Substitutions in a nanobody against a bacterial SnoaL-like domain

Target, a bacterial SnoaL-like domain-containing protein: MALKDTAQELQNLIFSGQLLEGFDKFYHPDVVMQENFEEPRQGKAYNREYEEKFLSSLEGFHGGKVTNLAVDEEKQVVFVESWMDVTIKDVGRVKMGQVAAQQWQDGQIIHERFYHA

Starting nanobody, numbered sequentially along the chain: EVQLVESGGGLVQPGGSLRLSCAASGSTFSRYYLAWYRQAPGKGRELVAGISSGGDANYADSVKGRFTISRDNAKNTLYLQMNSLRPEDTAVYYCAFIRFGHMFGVLGFYWGQGTLVTVSS

Folding the sequences together gives this model.
């Protein structure tokens, strides 16, 4: 399966309410994830906890989608532009757009950086 | 590293107005989701109003049409204009700064000390 198809499968899982299934399938045990230029979060277990907190706090989904997906096949890098509009417990309604820069290795993400405001 | 100081609370008659301010130290104020929460005696803390970094505001139903949240990023200050005040608005009001990561993970959540608003005749 081409990297583009694999990357699209992950996004389909995320936006169909199967975030943790996608995370478990496509993220390397030693994955590093980070927001902008902030301190990275090391390891799949720690980062899974981060994703689980989102799910436990979600009170409403008002919209979201991938707007662009681009692949560098030679470097195995994927860029995903997307947005979400949600209601979060004790916070209210929030909307965020982002670009995720993903380094893939052997069908799994080993590094991901999220660019957003 | 972020310090928050609320001001503007006090005693006011029903139907009156108050303007709350929250001054922040720090150079990244413009990036935060900002909010006002309140806690009445014997009650849990509740969201009053929030405002995104882009200026989009949202309000609890109980205050919609009466309260206005605003931010001045040049002055690192959050405001809450409270009009048509009612006795049930009596509470300690807290400002909060919230920084989100992807999937709205909370990377930082900062509270002020609170300012008391009392609405009574």
């Amino acid at each position: 399966m081409a990297l583009k198809d694999t990357a699209q499968e992950l996004q389909n899982l995320i936006f169909s309410g199967q975030l943790l299934e996608g995370f478990d399938k496509f993220y390397h045990p030693d994955v590093v994830m980070q927001e902008n230029f902030e301190e990275p979060r090391q390891g799949k277990a720690y980062n899974r906890e981060y994703e689980e907190k989102f799910l436990s706090s979600l009170e409403g989904f008002h919209g979201g989608k991938v707007t662009n997906l681009a692949v560098d096949e030679e470097k195995q890098v994927v860029f995903v532009e997307s947005w979400m509009d949600v209601t979060i417990k004790d916070v209210g309604r929030v909307k965020m757009g982002q670009v995720a820069a993903q380094q893939w290795q052997d069908g799994q993400i080993i590094h991901e950086r999220f660019y957003h405001a | 590293e972020v310090q928050l100081v609320e001001s503007g609370g006090g005693l006011v008659q029903p139907g009156g107005s108050l303007r709350l301010s929250c001054a922040a130290s720090g150079s990244t104020f413009s990036r935060y989701y900002l909010a006002w929460y309140r806690q009445a005696p014997g009650k849990g803390r509740e969201l009053v109003a929030g405002i995104s970094s882009g200026g989009d505001a949202n309000y609890a139903d109980s205050v919609k049409g009466r309260f206005t949240i605003s931010r001045d990023n040049a002055k690192n200050t959050l405001y809450l204009q409270m009009n048509s005040l009612r006795p049930e608005d009596t509470a300690v009001y807290y400002c909060a700064f919230i920084r989100f990561g992807h999937m709205f993970g909370v990377l930082g959540f900062y509270w002020g000390q609170g300012t008391l608003v009392t609405v009574s005749s």

Nothing was tested in the laboratory: all structures and effects on binding are model predictions.

Following the substitution of leucine 107 to alanine in the nanobody's CDR3, the first candidate showed far weaker predicted binding than its parent, the starting design. Leu107 had rested against the target's Glu35, and without it no reliable complex emerged. Alanine may have been too short to cover that surface.

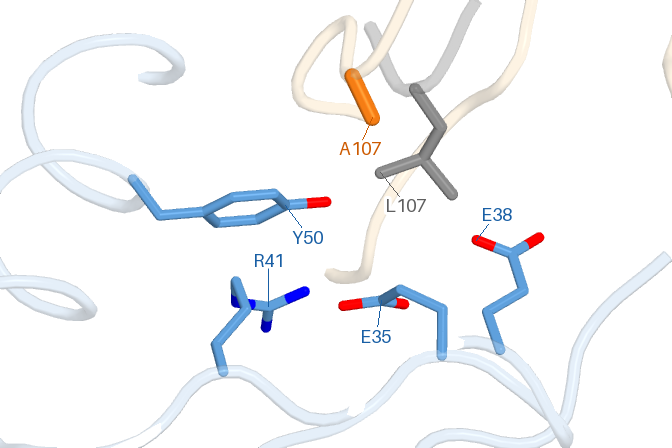
Leucine 107 to alanine near target Glu35 and Tyr50, with the old side chain gray, the new one orange and target residues blue. Throughout, dashed lines are the polar contacts of just the one model drawn; the text goes by what most predictions agree on, which may be fewer bonds.

Changing asparagine 58 to leucine in CDR2 and histidine 102 to glutamine in CDR3 was predicted to make the binder stick far less tightly. Asn58 had only grazed the target, whereas His102 had hydrogen-bonded to target Glu35, Arg41 and Glu51 and lain against Tyr50 and Phe114. Glutamine may not have replaced a ring that both bonds and packs, although the candidate could not be placed with confidence and either substitution could have been responsible.

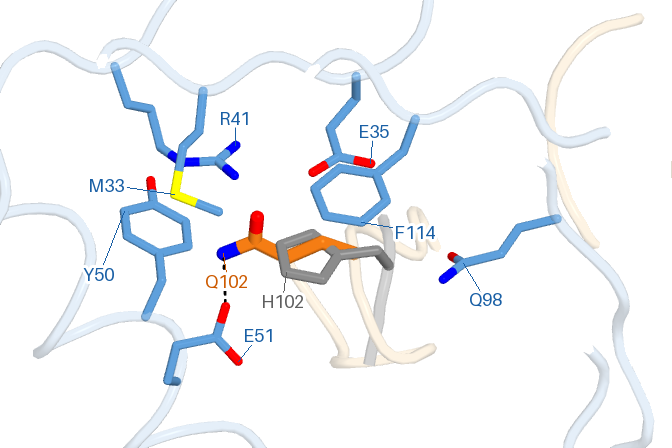
Histidine 102 to glutamine among target Glu35, Arg41, Tyr50, Glu51 and Phe114.

Histidine 102 to leucine, phenylalanine 104 to tryptophan and glycine 105 to aspartate, all in CDR3, together seemed to hurt predicted binding badly. The binding mode became uncertain. Leucine could not supply His102's side-chain hydrogen bonds, and tryptophan may have crowded the hydrophobic patch that Phe104 had occupied, including target Met84 and Met96.

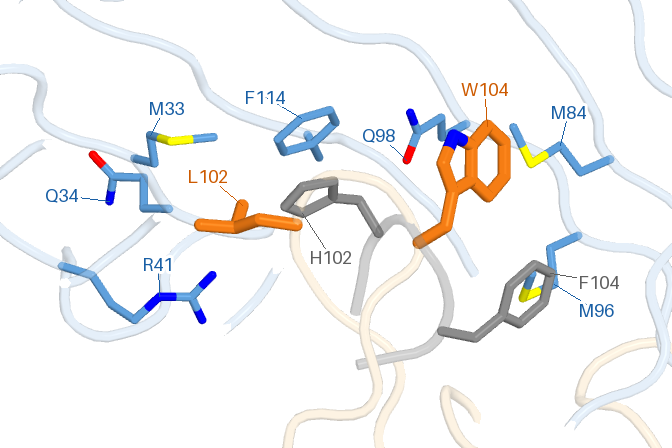
Phenylalanine 104 to tryptophan and histidine 102 to leucine near target Arg41, Met84, Met96 and Phe114.

With glycine 101 changed to alanine, glycine 105 to arginine and leucine 107 to phenylalanine, binding was expected to be much poorer. Both glycines had lightly brushed target Tyr50. Glycine permits tight turns and close approach, so added side chains may have distorted the loop, but there was no dependable structure to confirm this.

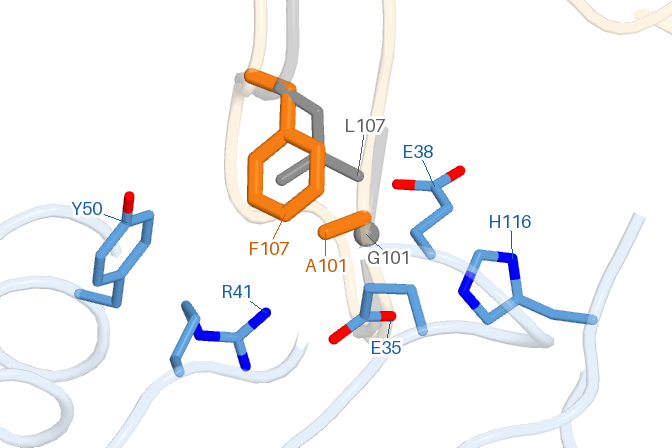
Leucine 107 to phenylalanine and glycine 101 to alanine near target Glu35, Tyr50 and His116.

Following asparagine 58 to isoleucine alone, the complex showed impaired binding in the model and had no well-defined arrangement. Asn58's faint contact with target Val91, Gly92 and Arg93 did little to explain the loss, though a branched, nonpolar side chain may have suited that strand poorly.

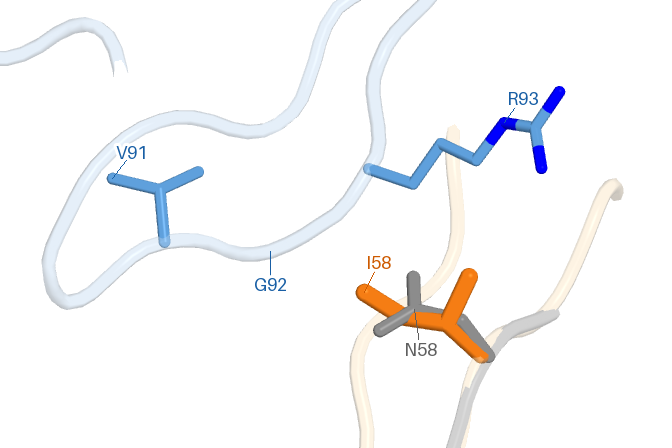
Asparagine 58 to isoleucine, overlaid on the parent's pose, beside target Val91, Gly92 and Arg93.

Asparagine 58 to glutamine with leucine 107 to lysine was predicted to loosen the binder's hold. The model could not settle on a complex, so nothing suggested that lysine could usefully trade Leu107's packing on target Glu35 for a salt bridge. The starting design remained the parent.

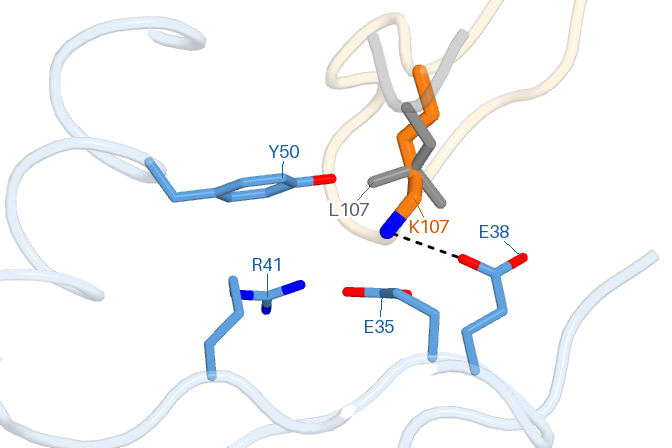
Leucine 107 to lysine near target Glu35, Glu38, Arg41 and Tyr50.

Tyrosine 33 to histidine in CDR1, with phenylalanine 100 to leucine and phenylalanine 104 to asparagine in CDR3, seemed to help predicted binding. His33 kept tyrosine's hydrogen bond to the backbone of target Val91, while Leu100 still touched Val94 and Met96. Asn104 gave up much of phenylalanine's packing but hydrogen-bonded to the backbone of target Met84 and Val94. Elsewhere, the binder's Met103 gained a backbone hydrogen bond to target Gln98, and Leu107 reached target Tyr50. The smaller residues may have let the loop seat better, and all three were carried forward.

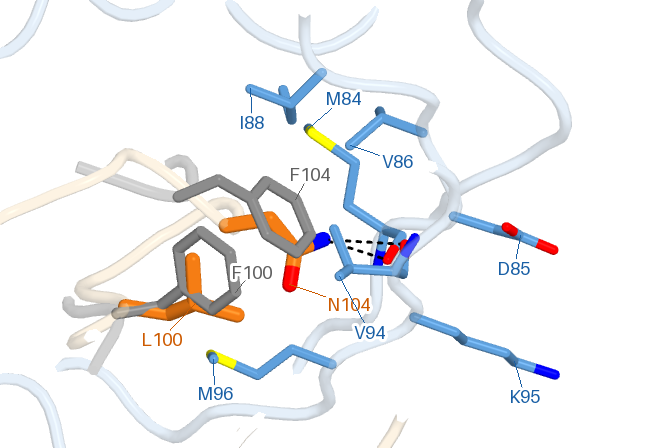
Phenylalanine 104 to asparagine and phenylalanine 100 to leucine near target Met84, Val86, Val94 and Met96.

When arginine 99 was changed to serine, glycine 101 to aspartate and glycine 105 to alanine, binding was expected to be far poorer than the new parent's. No trustworthy pose remained. Serine could not maintain Arg99's salt bridge with target Glu38, aspartate brought negative charge near Glu35, and alanine may have disturbed Gly105's backbone hydrogen bond to Tyr50.

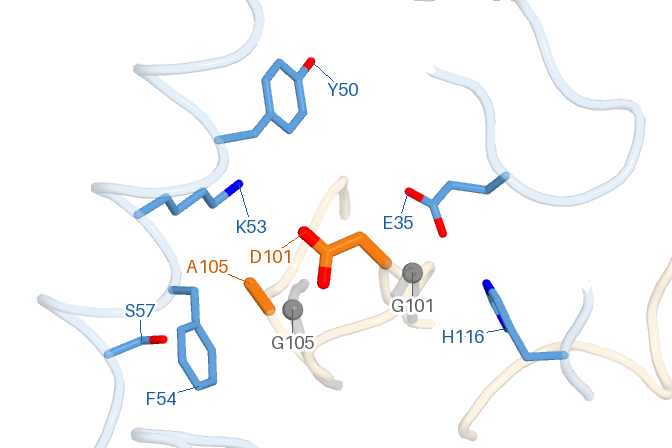
Glycine 101 to aspartate and glycine 105 to alanine near target Glu35, Tyr50 and Phe54.

Following methionine 103 to phenylalanine, the complex showed improved predicted binding. The ring kept methionine's contacts with target Leu19, Phe54 and Met84, preserved the backbone bond to Gln98, and added packing against Ile14 and Gln98. It probably filled this largely hydrophobic pocket more completely. This candidate became the parent.

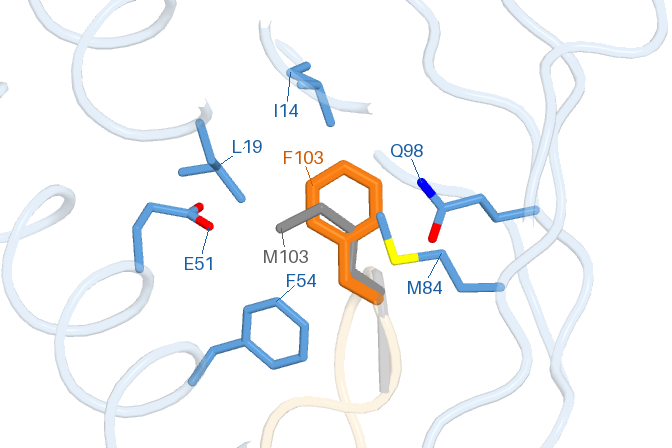
Methionine 103 to phenylalanine among target Ile14, Leu19, Phe54, Met84 and Gln98.

Phenylalanine 103 to tryptophan, asparagine 104 to leucine and leucine 107 to tyrosine made the modelled binder stick much less tightly. Trp103 reached target Glu51 and Tyr107 hydrogen-bonded to Glu38, but Trp103 stopped packing against Gln98 and Leu104 lost asparagine's bonds to the target backbone. The new contacts may not have offset those losses and the added bulk.

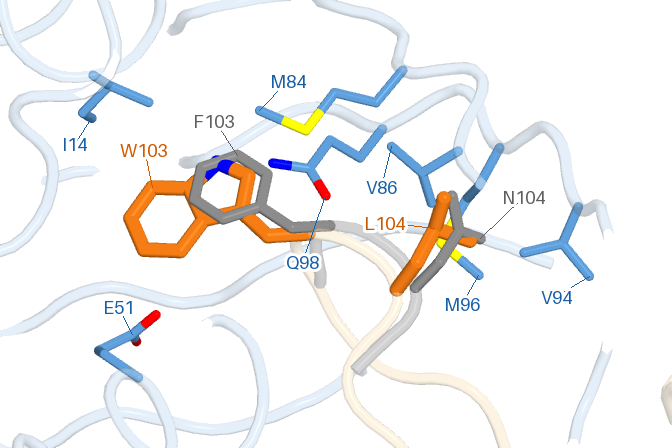
Phenylalanine 103 to tryptophan and asparagine 104 to leucine near target Ile14, Glu51, Met84 and Val94.

Phenylalanine 103 to tyrosine with phenylalanine 109 to lysine, also in CDR3, appeared to help binding in the model. Tyr103 kept the same pocket contacts, and Lys109 came just within reach of target Asp90 and Val91, where phenylalanine had made no lasting contact. Attraction to Asp90 was possible, but the contacts did not clearly explain the gain. Both substitutions were kept.

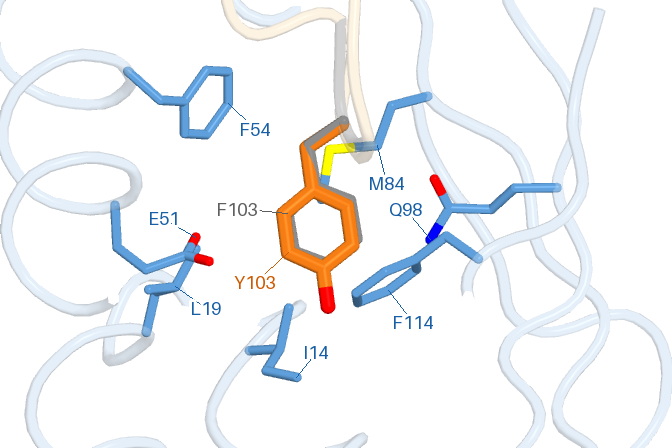
Phenylalanine 103 to tyrosine among target Ile14, Leu19, Phe54, Met84 and Gln98.

With tyrosine 32 changed to phenylalanine in CDR1, binding was expected to be comparable. Neither ring touched the target consistently, so the hydroxyl seemed dispensable. The parent was retained.

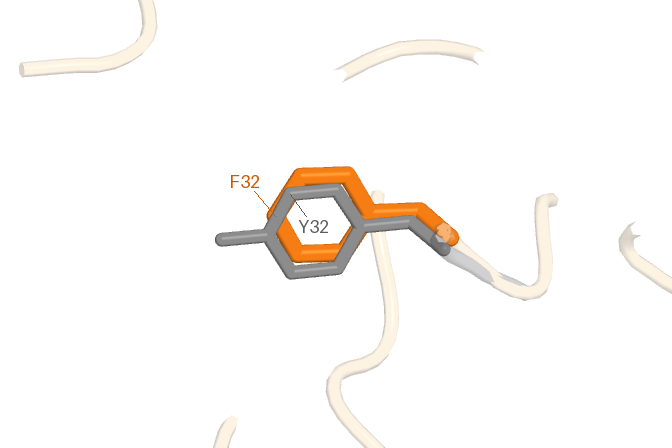
Tyrosine 32 to phenylalanine, with no target residue close enough to show.

Following leucine 100 to phenylalanine, glycine 101 to asparagine and tyrosine 103 to histidine, predicted binding was severely impaired and the pose was uncertain. These substitutions restored bulk where Leu100 had met target Val94, replaced a flexible glycine, and offered the hydrophobic pocket a smaller, more polar ring. Any of them could have contributed.

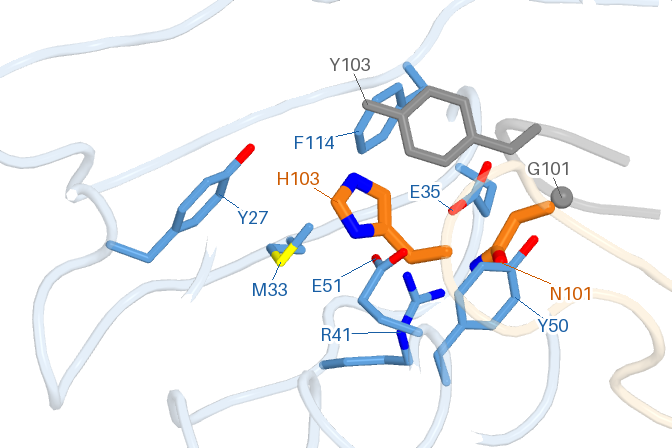
Tyrosine 103 to histidine and glycine 101 to asparagine, overlaid on the parent's pose, near target Glu35, Tyr50 and Glu51.

Glycine 101 to phenylalanine with glycine 105 to methionine was predicted to make the binder hold on far less tightly. Phe101 packed against target Glu35 and Tyr50, and Met105 against Tyr50, Glu51 and Phe54. However, the binder's His102 lost its backbone bond to Tyr50 and its packing on Tyr50 and Glu51. The new side chains seemed to gain contact at the expense of an existing anchor.

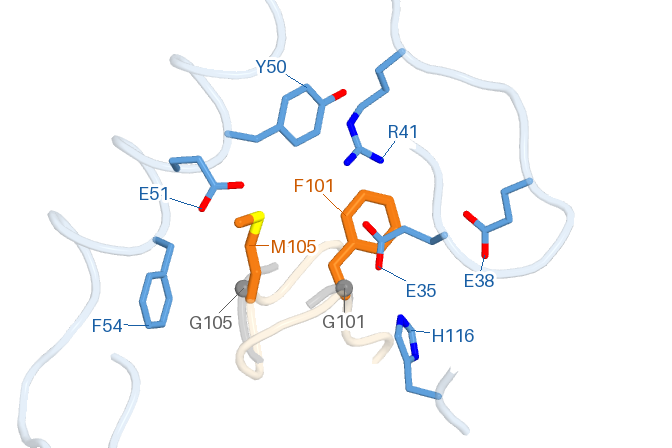
Glycine 101 to phenylalanine and glycine 105 to methionine near target Glu35, Tyr50, Glu51 and Phe54.

Arginine 31 to tyrosine in CDR1, with tyrosine 103 to glutamine and valine 106 to leucine in CDR3, seemed to hurt predicted binding. Position 31 stayed peripheral. Gln103 hydrogen-bonded to target Glu51 but lost the ring's packing on Ile14, Leu19 and Phe54, while Leu106 touched Val91 and lacked valine's backbone bond to Lys53. One polar bond was probably poor compensation for a filled pocket.

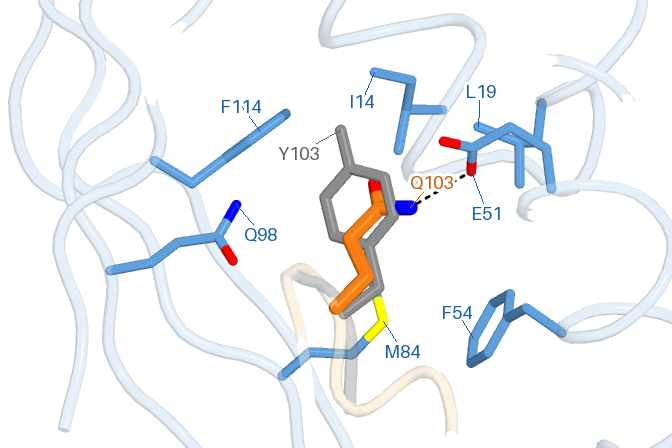
Tyrosine 103 to glutamine among target Ile14, Leu19, Glu51, Phe54 and Met84.

With asparagine 58 changed to tyrosine, tyrosine 103 to threonine and leucine 107 to methionine, binding was expected to be much poorer. The model gave no convincing complex. Threonine was probably too short to span the pocket from target Ile14 to Phe54, although positions 58 and 107 had also figured in earlier losses.

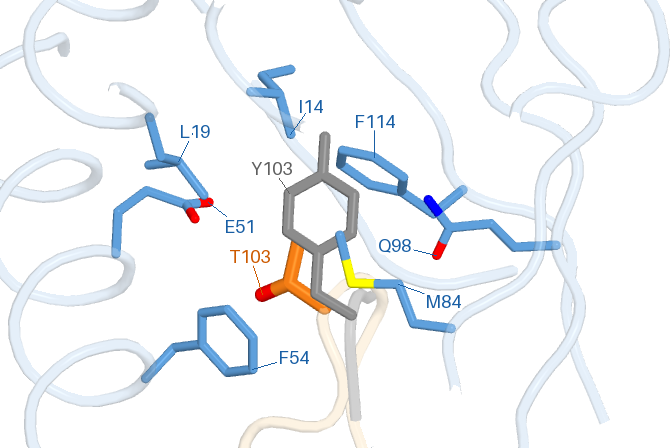
Tyrosine 103 to threonine among target Ile14, Leu19, Phe54 and Met84.

Following alanine 57 to proline and asparagine 58 to aspartate in CDR2, with asparagine 104 to glycine, the complex showed improved predicted binding. Pro57, like alanine, made no persistent contact, while Asp58 turned a glancing touch into a hydrogen bond with the backbone of target Arg93. Gly104 surrendered asparagine's packing and its bond to Met84. The binder's Leu100 regained contact with target Met96, though His33 lost Val94. A new polar anchor and a more flexible CDR3 may both have helped, and all three substitutions passed into the parent.

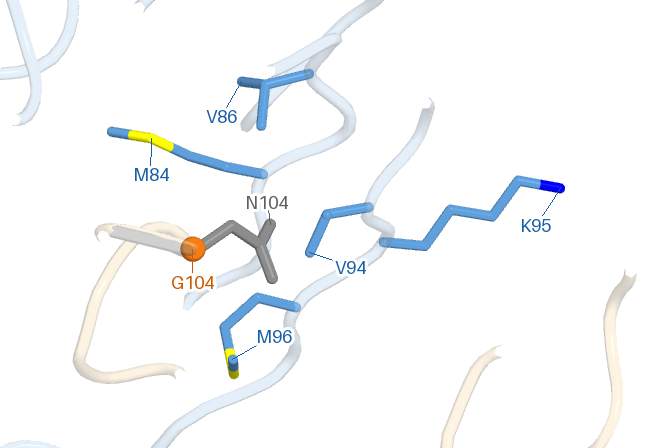
Asparagine 104 to glycine near target Met84, Val86, Val94 and Met96.

Arginine 31 to serine, tyrosine 32 to phenylalanine and glycine 108 to alanine left the binder predicted to stick about as before. None of the new residues touched the target steadily. The binder's Lys109 gained a hydrogen bond to the backbone of target Asp90, while Val106 lost its bond to Lys53, perhaps an even exchange. The parent was retained.

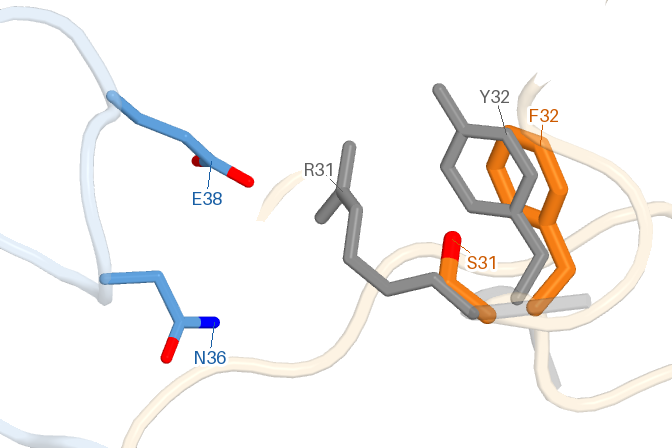
Arginine 31 to serine and tyrosine 32 to phenylalanine near target Asn36 and Glu38.

The best design therefore carried His33, Pro57, Asp58, Leu100, Tyr103, Gly104 and Lys109. It had a confidently modelled interface and far better predicted binding than the start.

Final nanobody: EVQLVESGGGLVQPGGSLRLSCAASGSTFSRYHLAWYRQAPGKGRELVAGISSGGDPDYADSVKGRFTISRDNAKNTLYLQMNSLRPEDTAVYYCAFIRLGHYGGVLGKYWGQGTLVTVSS

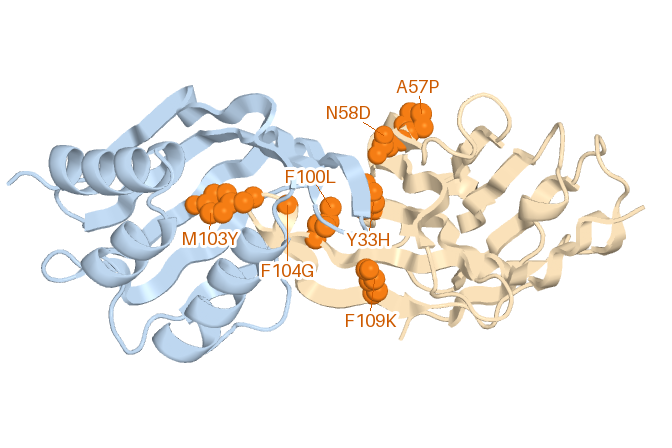
The final complex, with the target pale blue, the binder pale orange and side chains that differ from the start as orange spheres.

The predictions favored a binder anchored by CDR3, with phenylalanine or tyrosine at 103 in the pocket formed by target Ile14, Leu19, Phe54 and Met84. Beside it, they favored keeping His102 bonded to target Glu35 and Glu51, Arg99 paired with Glu38, and Leu107 against Glu35 and Tyr50. Along the target stretch from Asp90 to Met96, the binder's His33, Leu47, Ile98 and Leu100 supplied packing, while Tyr37 and Asp58 bonded to the backbone.

The model also preferred a compact loop, with glycines at 101 and 105 and asparagine or glycine at 104, although these were only tested in combinations. Its results argued against adding bulk at those positions, putting smaller polar residues at 103, placing hydrophobic ones at 58, or gaining contacts at the expense of His102.